# Mutational analysis of a nanobody modelled against YdeB

A methionine set in a β-strand, just after a pair of lysines, is the most distinctive residue of this site on YdeB, a transcription factor from an unclassified Bacillus. All structures and effects on binding described here were computed, not measured.

Target sequence, possibly a single domain: MFEVGDSIFYPMQGAGIIESIEVKEVQGEIQQYFIIRLLLKKMEVMIPISKMDISRIRMVVDSHTLDNVLNNFHNGESDFSLSYKQRFKLNTEKMKTGNIEEGAEVVRDLLRIEKGKSLNSSEKLMLGNASKFLISEFSLVKGITDIQAKELLFS

Starting nanobody: QVQLQESGGGLVMTGGSLRLSCAVSGRSTLNVNVAWFRQAPGKEREFVSGMEVEVYTFYSADSVKDRFTISRDKTKNTVYLQMNSLKPEDTAVYYCAADRDEHFIDPDDAEGYDYWGQGTQVTVSS

This is the structural model for those sequences.
């Protein structure tokens, strides 16, 4: 059950906070809406409370889960057997799930490829976006700055 | 194919209101996500407000929060942008855009929209 003050992750938008509940009249119907502040974007999301359960929004992970993600990020093995086309499709699907482990895998694998050769523009953009999403959730869960979260992930 | 036609622009005084309309037409009327963008002279096109049809989710840029409201009239296939408490910095050409991708993921990315209207000028005078 989501509540005001909860930290959430919005797939492809990044981490956010449920700021308030507002009553709005939309198309003649009065409903309660969660007002969500996205940390990575200068925009607000408004979702009917009744629709949260069918949305792809999730609570941010707990600190223990995040520590496991960080461990797998640094120590997990990458599969480089895929072609560029297969890899890009797979990574796109991973990002769309909003699953933190899968998002971390996208970042890890693209960084490792980049060490051996230059990424093309589409993969550079994907790496940038996936990194920002991961950093935003790390920062929120650990209560640290973006700079500190980057140091945990990339140093 | 989806076609978009904006209307309702014009000249208005600071503090005034306008309602923009975006008529959505085409033989293949699918669930479309609709957004409003604007472009002021010498500036990049920027996101204003958007809505997702399936989840009935609304998005608003911080610059227009509490002043602009997006809505839809399904019987007329028309999306509206109600603009209240207008400021000179709201002066721009306003465009509506639509995306037929059922995976509408990034409402503020103009490159993610397949269909665009021609734009309507809004001018807010002091």
């Amino acid at each position: 059950m989501f509540e005001v003050g909860d930290s959430i992750f919005y797939p492809m938008q990044g981490a956010g906070i449920i700021e308030s509940i507002e009553v709005k009249e939309v198309q003649g119907e009065i409903q309660q809406y969660f007002i969500i502040r996205l940390l990575l974007k200068k925009m607000e999301v408004m979702i009917p409370i009744s629709k949260m359960d069918i949305s792809r929004i999730r609570m941010v992970v707990d600190s223990h889960t995040l520590d496991n993600v960080l461990n797998n990020f640094h120590n997990g093995e990458s599969d480089f057997s895929l072609s560029y086309k297969q890899r890009f499709k797979l990574n796109t699907e991973k990002m769309k799930t909003g699953n933190i482990e899968e998002g971390a895998e996208v970042v890890r694998d693209l960084l490792r490829i980049e060490k051996g050769k230059s990424l093309n523009s589409s993969e550079k953009l994907m790496l940038g976006n996936a990194s920002k999403f991961l950093i935003s959730e790390f920062s929120l869960v650990k209560g640290i700055t973006d700079i500190q979260a980057k140091e945990l992930l990339f140093s | 194919q989806v076609q978009l036609q904006e209307s309702g622009g014009g000249l208005v005084m600071t503090g005034g209101s306008l309602r923009l309309s975006c008529a959505v037409s085409g033989r293949s009327t699918l669930n479309v996500n609709v957004a409003w963008f604007r472009q002021a002279p010498g500036k990049e096109r920027e996101f204003v407000s958007g809505m997702e049809v399936e989840v009935y989710t609304f998005y608003s840029a911080d610059s227009v929060k509490d002043r602009f409201t997006i809505s839809r009239d399904k019987t007329k296939n028309t999306v509206y942008l109600q603009m209240n408490s207008l400021k000179p910095e709201d002066t721009a050409v306003y465009y509506c855009a639509a995306d037929r991708d059922e995976h509408f993921i990034d409402p503020d990315d103009a490159e993610g929209y397949d269909y665009w209207g021609q734009g309507t000028q809004v001018t807010v005078s002091s």

Numbering runs sequentially along each chain, not by an antibody scheme. Initially, the nanobody's Phe47, Tyr59 and Pro107 surrounded that methionine, target Met43. Its Phe58, Ser60 and Asp62 made backbone hydrogen bonds with target Met46, Glu44 and Lys42, respectively. Each round mutated the current lead, the best nanobody so far, and was compared with it.

## Round 1

Together, p.Thr57Phe and p.Phe58Tyr in CDR2 and p.Ile105Tyr in CDR3 left predicted affinity about the same. Phe57 packed against target Tyr10, Ile47 and Ser55, where threonine had made only glancing contacts. Tyr58 added target Tyr33, and residue 105 kept its backbone hydrogen bond to target Gln13. The extra packing brought no net benefit, and the starting design remained the lead.

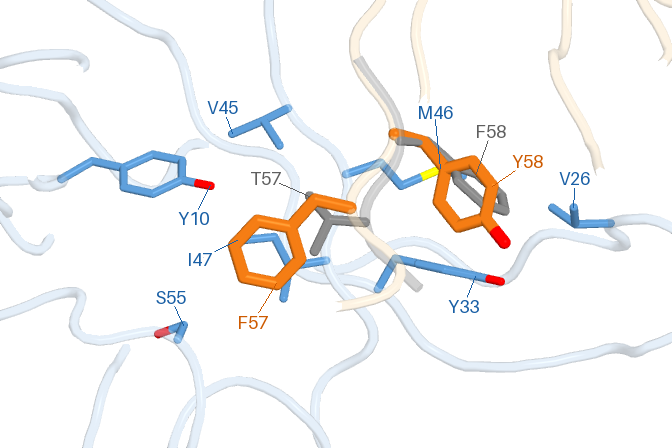
Mutations p.Phe58Tyr and p.Thr57Phe near target Tyr10, Tyr33 and Ile47, with old side chains gray, new ones orange and target residues blue. In every panel, a dashed line is a polar contact in that particular model; the text counts only contacts that most of the models share.

## Round 2

With p.Tyr56Glu in CDR2, predicted affinity increased. Tyrosine had only grazed the target, whereas glutamate packed on target Pro48 and Lys51 and formed a salt bridge with the lysine. Neighbouring binder Val55 also gained packing on target Ile47 and Lys51. Replacing a loosely placed ring with a complementary charge probably helped seat the loop. This variant became the lead.

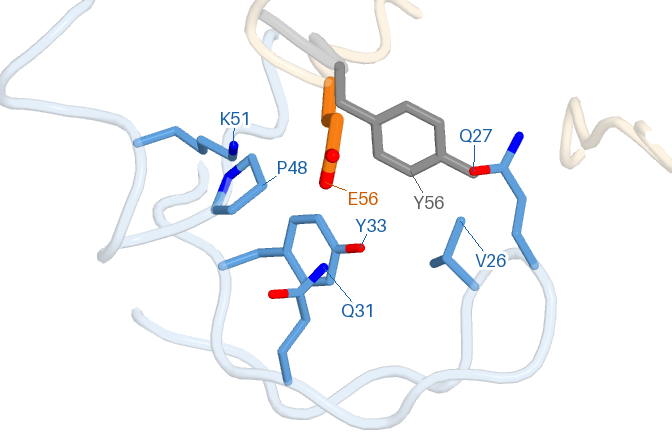
Mutation p.Tyr56Glu beside target Pro48 and Lys51.

## Round 3

The predicted effect of p.Val55Leu in CDR2 with p.Phe104Pro and p.Ile105Tyr in CDR3 was positive. The longer Leu55 traded target Ile47 and Lys51 for Ile54, retaining Ser55. Pro104 packed on target Pro11, Met12 and Lys96, whereas phenylalanine had merely brushed Arg56. Tyr105 kept the bond to target Gln13 but lost isoleucine's packing on Met12 and Lys96. Proline may have steadied the loop, although no single mutation could be credited. All three were carried forward.

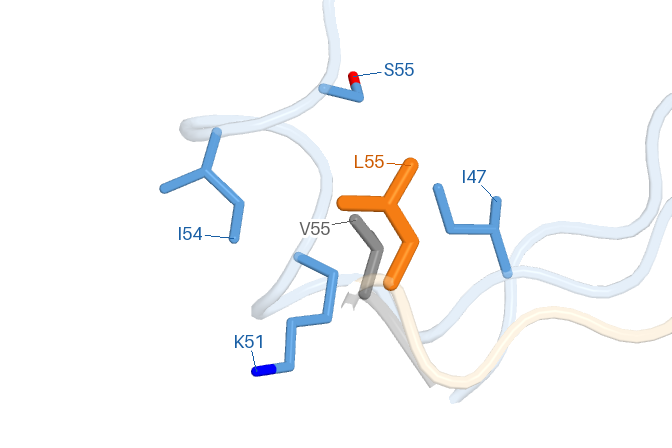
Mutation p.Val55Leu among target Ile47, Lys51, Ile54 and Ser55.

## Round 4

Combining p.Glu56Arg, p.Phe58Tyr and p.Tyr59Trp in CDR2 with p.Pro104Ala in CDR3 had a neutral predicted effect. Arg56 replaced the salt bridge to target Lys51 with a like-charge pairing, and Ala104 lost most of proline's packing. Tyr58 exchanged target Val26 for Tyr33. Trp59 lost a hydrogen bond to target Tyr10 but reached Gln13 and Leu38, perhaps offsetting the losses. The lead was retained.

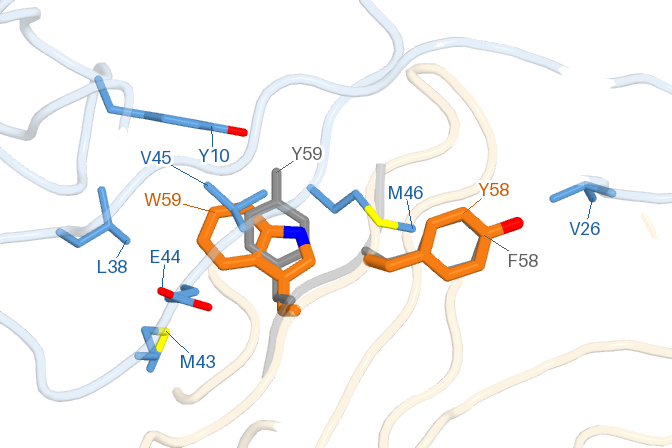
Mutations p.Tyr59Trp and p.Phe58Tyr near target Tyr10, Val26, Leu38 and Met46.

## Round 5

Alone, p.Phe58Tyr made little difference to predicted affinity. Both rings packed on target Val26 and Met46 and preserved the backbone bond to Met46. The added hydroxyl found no evident partner, and the lead kept Phe58.

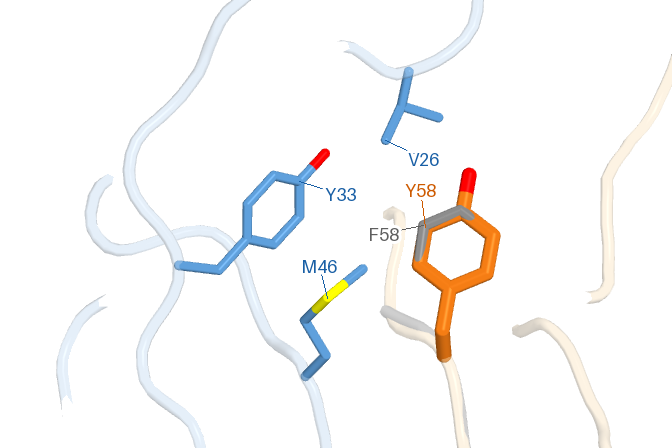
Mutation p.Phe58Tyr beside target Val26, Tyr33 and Met46.

## Round 6

Predicted affinity was essentially unchanged by p.Asp108Asn in CDR3. The amide still packed on target Met43 but lost the packing and salt bridge with Lys41, and binder Tyr105 lost its bond to target Gln13. The charge appeared dispensable, possibly because binder Asp106 could also pair with that lysine. The mutation was not kept.

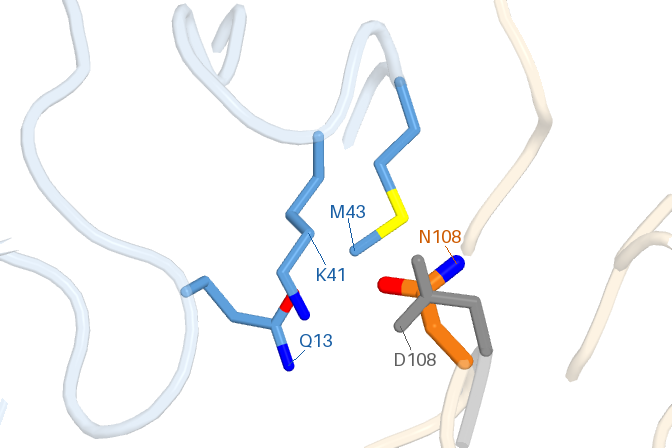
Mutation p.Asp108Asn near target Gln13, Lys41 and Met43.

## Round 7

The CDR3 mutation p.Pro104Tyr was neutral for predicted affinity. Tyrosine maintained packing on target Met12 and Lys96 while losing Pro11, suggesting that coverage of this patch mattered more than proline's rigidity. Pro104 stayed in the lead.

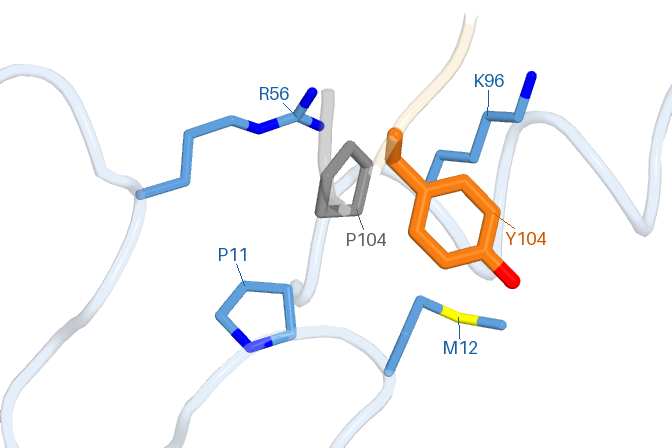
Mutation p.Pro104Tyr near target Pro11, Met12 and Lys96.

## Round 8

Predicted affinity increased with p.Leu30Lys in CDR1, p.Glu56Asp in CDR2, and p.Tyr105Ile and p.Pro107Ile in CDR3. Residue 30 had no stable target contact in either form. The shorter Asp56 kept the salt bridge to target Lys51 and no longer lay close to the like-charged Glu29. Ile105 and Ile107 preserved contacts with target Gln13 and Met43, respectively.

Elsewhere, binder Glu54 gained a backbone hydrogen bond to target Lys51, and binder His103 packed on target Ser55 and bonded to its backbone, although binder Asp106 lost a bond to target Gln13. Better seating of both loops may explain the gain. All four mutations entered the lead.

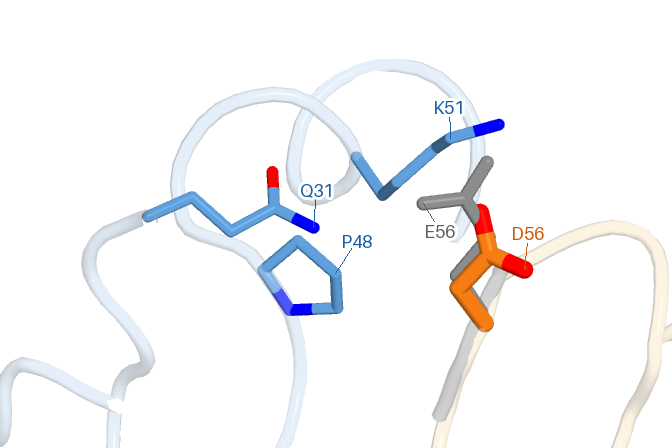
Mutation p.Glu56Asp beside target Pro48 and Lys51.

## Round 9

For p.Glu52Met and p.Phe58Ile in CDR2 with p.Glu102Trp and p.Glu111Leu in CDR3, the predicted effect was negative. None of the three hydrophobic residues replacing glutamates made a lasting target contact. Ile58 retained phenylalanine's partners, but binder Glu54 lost its bond to target Lys51, and binder Asp56 and Tyr59 lost packing on target Pro48 and Tyr10. CDR2 may have shifted, and the variant was discarded.

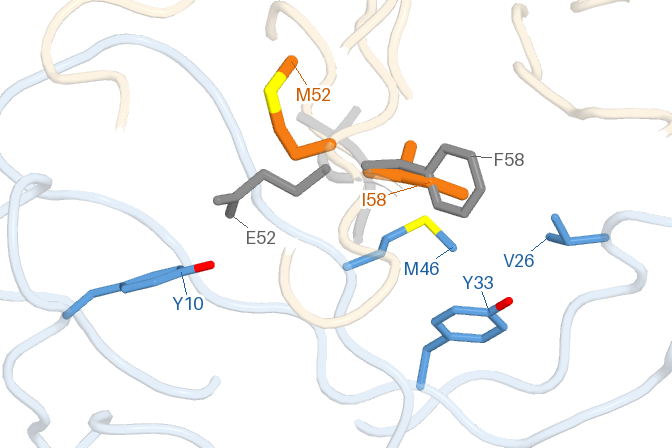
Mutations p.Phe58Ile and p.Glu52Met near target Tyr10, Val26 and Met46.

## Round 10

Introducing p.Leu55Ile and p.Asp56Thr in CDR2 with p.Pro104Ala and p.Asp106Tyr in CDR3 decreased predicted affinity. Ile55 moved from target Ile54 and Ser55 to Ile47 and Lys51, and Ala104 retained only target Lys96. Thr56 and Tyr106 gave up salt bridges to target Lys51 and Lys41. Tyr106 reached target Met95, Asn129 and Phe133, but this apparently did not repay the combined losses. The lead stood.

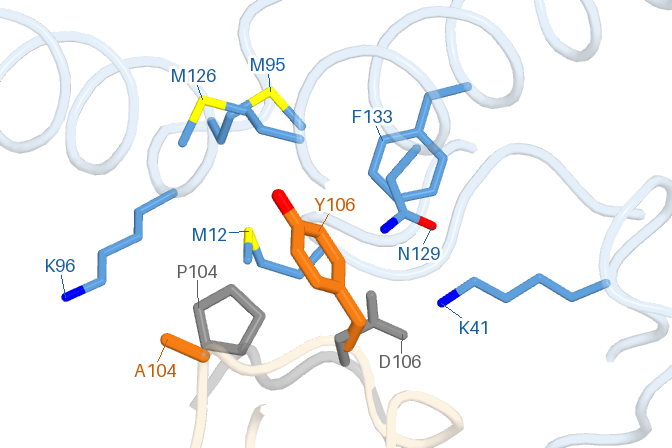
Mutations p.Asp106Tyr and p.Pro104Ala near target Met12, Lys41, Lys96 and Phe133.

## Round 11

The single CDR3 mutation p.Ile107Leu decreased predicted affinity sharply. Leucine still packed on target Met43 and added Gln13, but binder Tyr59 lost Met43 and binder His103 lost both interactions with target Ser55. In this background, the altered branching may have displaced neighbouring residues. Ile107 was retained.

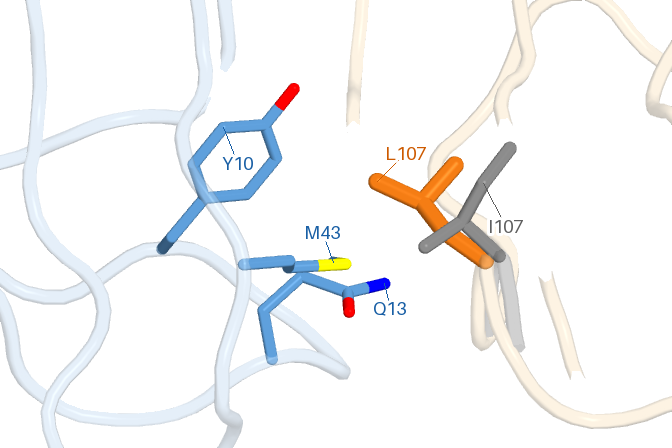
Mutation p.Ile107Leu near target Tyr10, Gln13 and Met43.

## Round 12

A strongly negative predicted effect followed p.Thr57Asn in CDR2 with p.Pro104Ser and p.Asp108Pro in CDR3. Asn57 kept target Ile47, added Val45 and hydrogen-bonded to Tyr10. However, Ser104 lost all of proline's packing, and Pro108 could not form the salt bridge to target Lys41. Binder His103 and Ile107 also left target Ser55 and Met43, suggesting a broadly loosened CDR3. None of these mutations was kept.

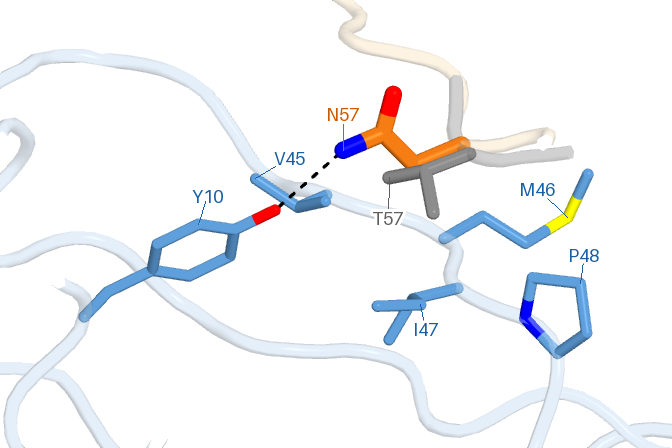
Mutation p.Thr57Asn near target Tyr10, Val45 and Ile47.

## Round 13

With p.Phe58Gln in CDR2 and p.His103Tyr, p.Pro104Trp and p.Asp106Trp in CDR3, predicted affinity decreased greatly. Gln58 lost target Val26, Tyr103 lost target Ser55, and Trp104 held only target Met12. Trp106 abandoned target Met12 and Lys41 for Asn129 and Phe133. Three larger rings may have been too much for CDR3 to accommodate, and the lead was unchanged.

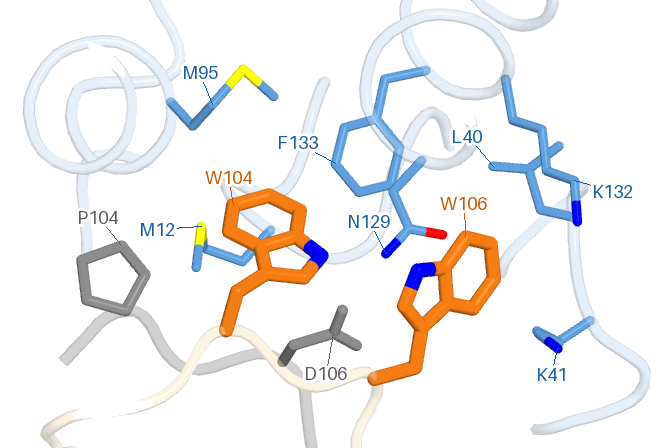
Mutations p.Asp106Trp and p.Pro104Trp near target Met12, Lys41, Asn129 and Phe133.

## Round 14

Predicted affinity held about level with p.Leu55Trp in CDR2 and p.Asp106Leu and p.Ile107Leu in CDR3. Trp55 kept leucine's partners, hydrogen-bonded to the backbone of target Ile54 and reached target Arg56. Leu106 kept target Met12 but lost the Lys41 salt bridge. Leu107 added packing on target Tyr10 and Gln13, plus a backbone bond to Gln13. Unlike in round 11, binder His103 stayed in place, so the cost of Leu107 appeared to depend on context. The variant was not adopted.

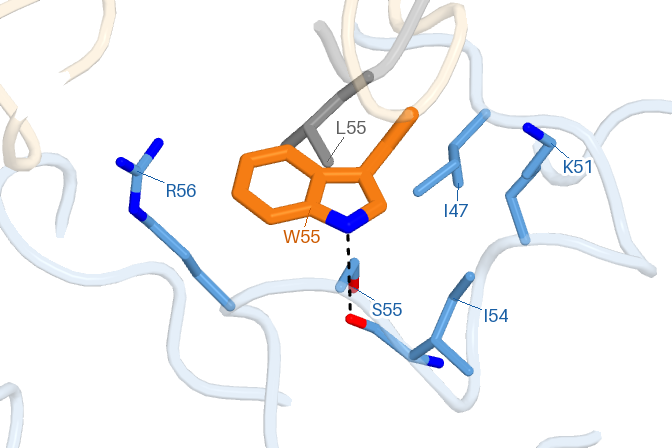
Mutation p.Leu55Trp beside target Ile54, Ser55 and Arg56.

## Round 15

On its own, p.Asp108Tyr in CDR3 caused a large decrease in predicted affinity. Tyrosine packed on target Lys41 and Met43 without the salt bridge, while binder His103 lost target Ser55 and binder Pro104 lost target Pro11. Since asparagine had been tolerated in an earlier lead, bulk was a likelier cause than lost charge. Asp108 was kept.

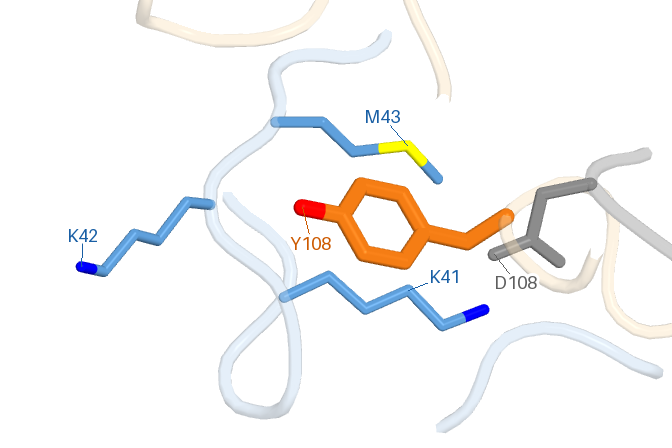
Mutation p.Asp108Tyr beside target Lys41, Lys42 and Met43.

## Round 16

The CDR2 mutations p.Glu52Ile, p.Leu55Ile and p.Thr57Asn, with p.Asp106Trp in CDR3, had a markedly negative predicted effect. Residues 52 and 55 kept similar contacts, and Asn57 gained a hydrogen bond to target Tyr10. Trp106 again left target Met12 and Lys41 for Asn129 and Phe133, possibly dragging the loop along. Binder Glu54 and His103 lost their bonds to target Lys51 and Ser55. The variant was dropped.

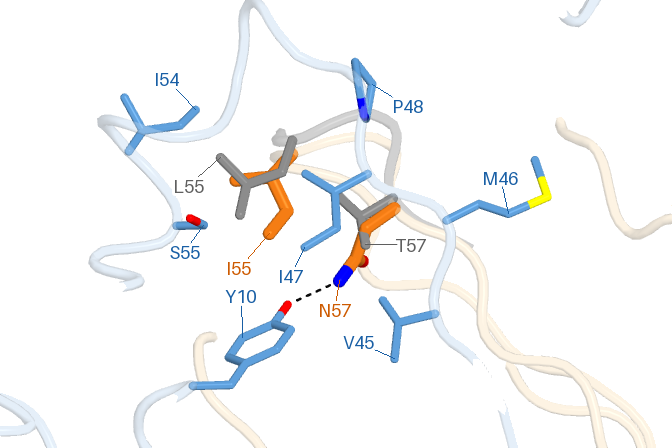
Mutations p.Leu55Ile and p.Thr57Asn near target Tyr10, Ile47, Ile54 and Ser55.

## Round 17

Little change in predicted affinity accompanied p.Asp56Gly and p.Tyr59Phe in CDR2 with p.Asp106Ser and p.Asp108Asn in CDR3. Gly56 lost the salt bridge to target Lys51, and Phe59 lost the hydrogen bond to target Tyr10 while adding packing on Gln13. Ser106 and Asn108 replaced their salt bridges to target Lys41 with hydrogen bonds. Binder His103 lost target Ser55, so that loss was not always costly. New bonds from binder Glu52 and Ile107 to target Tyr10 and Gln13 may have compensated. The lead was retained.

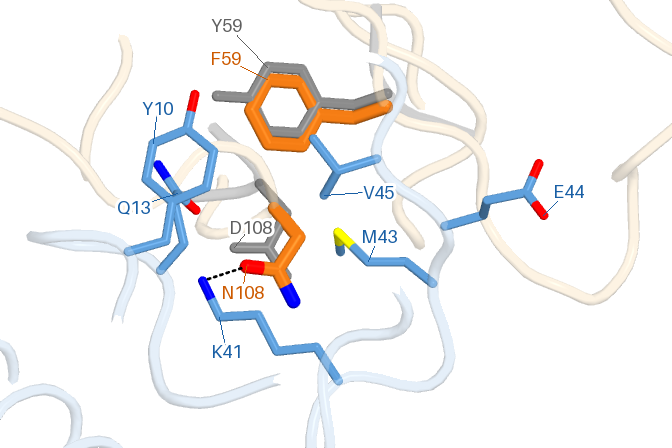
Mutations p.Tyr59Phe and p.Asp108Asn near target Tyr10, Gln13, Lys41 and Met43.

## Final design and target preferences

The best design was that of round 8, carrying p.Leu30Lys, p.Val55Leu, p.Tyr56Asp, p.Phe104Pro and p.Pro107Ile. Its predicted affinity was far higher than the starting design's, and its interface was modelled with confidence.

Final sequence: QVQLQESGGGLVMTGGSLRLSCAVSGRSTKNVNVAWFRQAPGKEREFVSGMEVELDTFYSADSVKDRFTISRDKTKNTVYLQMNSLKPEDTAVYYCAADRDEHPIDIDDAEGYDYWGQGTQVTVSS

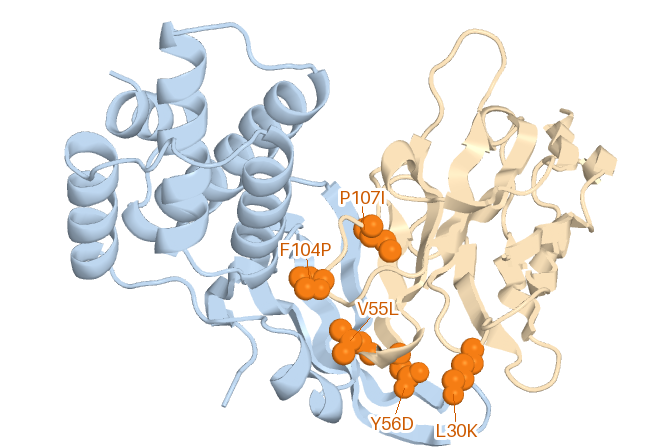
The final complex, with the target pale blue, the binder pale orange and side chains differing from the start shown as orange spheres.

The predictions favored a binder that paired its backbone with the target strand through residues 58, 60 and 62 and enclosed target Met43 with Phe47, Tyr59 and Ile107. They supported aromatic residues at binder positions 58 and 59, leucine at 55 against target Ile54, and proline at 104 against target Pro11, Met12 and Lys96, with tyrosine also tolerated there. An acidic residue at 56 suited target Lys51, though it was not indispensable. Small acidic or polar residues at 106 and 108 suited target Lys41.

The predictions argued against tyrosine at 108 and an isolated switch to leucine at 107. Aromatic residues at 106, and hydrophobic replacements for Glu52, appeared only in combinations that fared worse. Every large predicted decrease coincided with binder His103 leaving target Ser55, although one neutral variant also lost that contact. Overall, the models favored keeping both loops seated over reaching for additional surface with bulky side chains.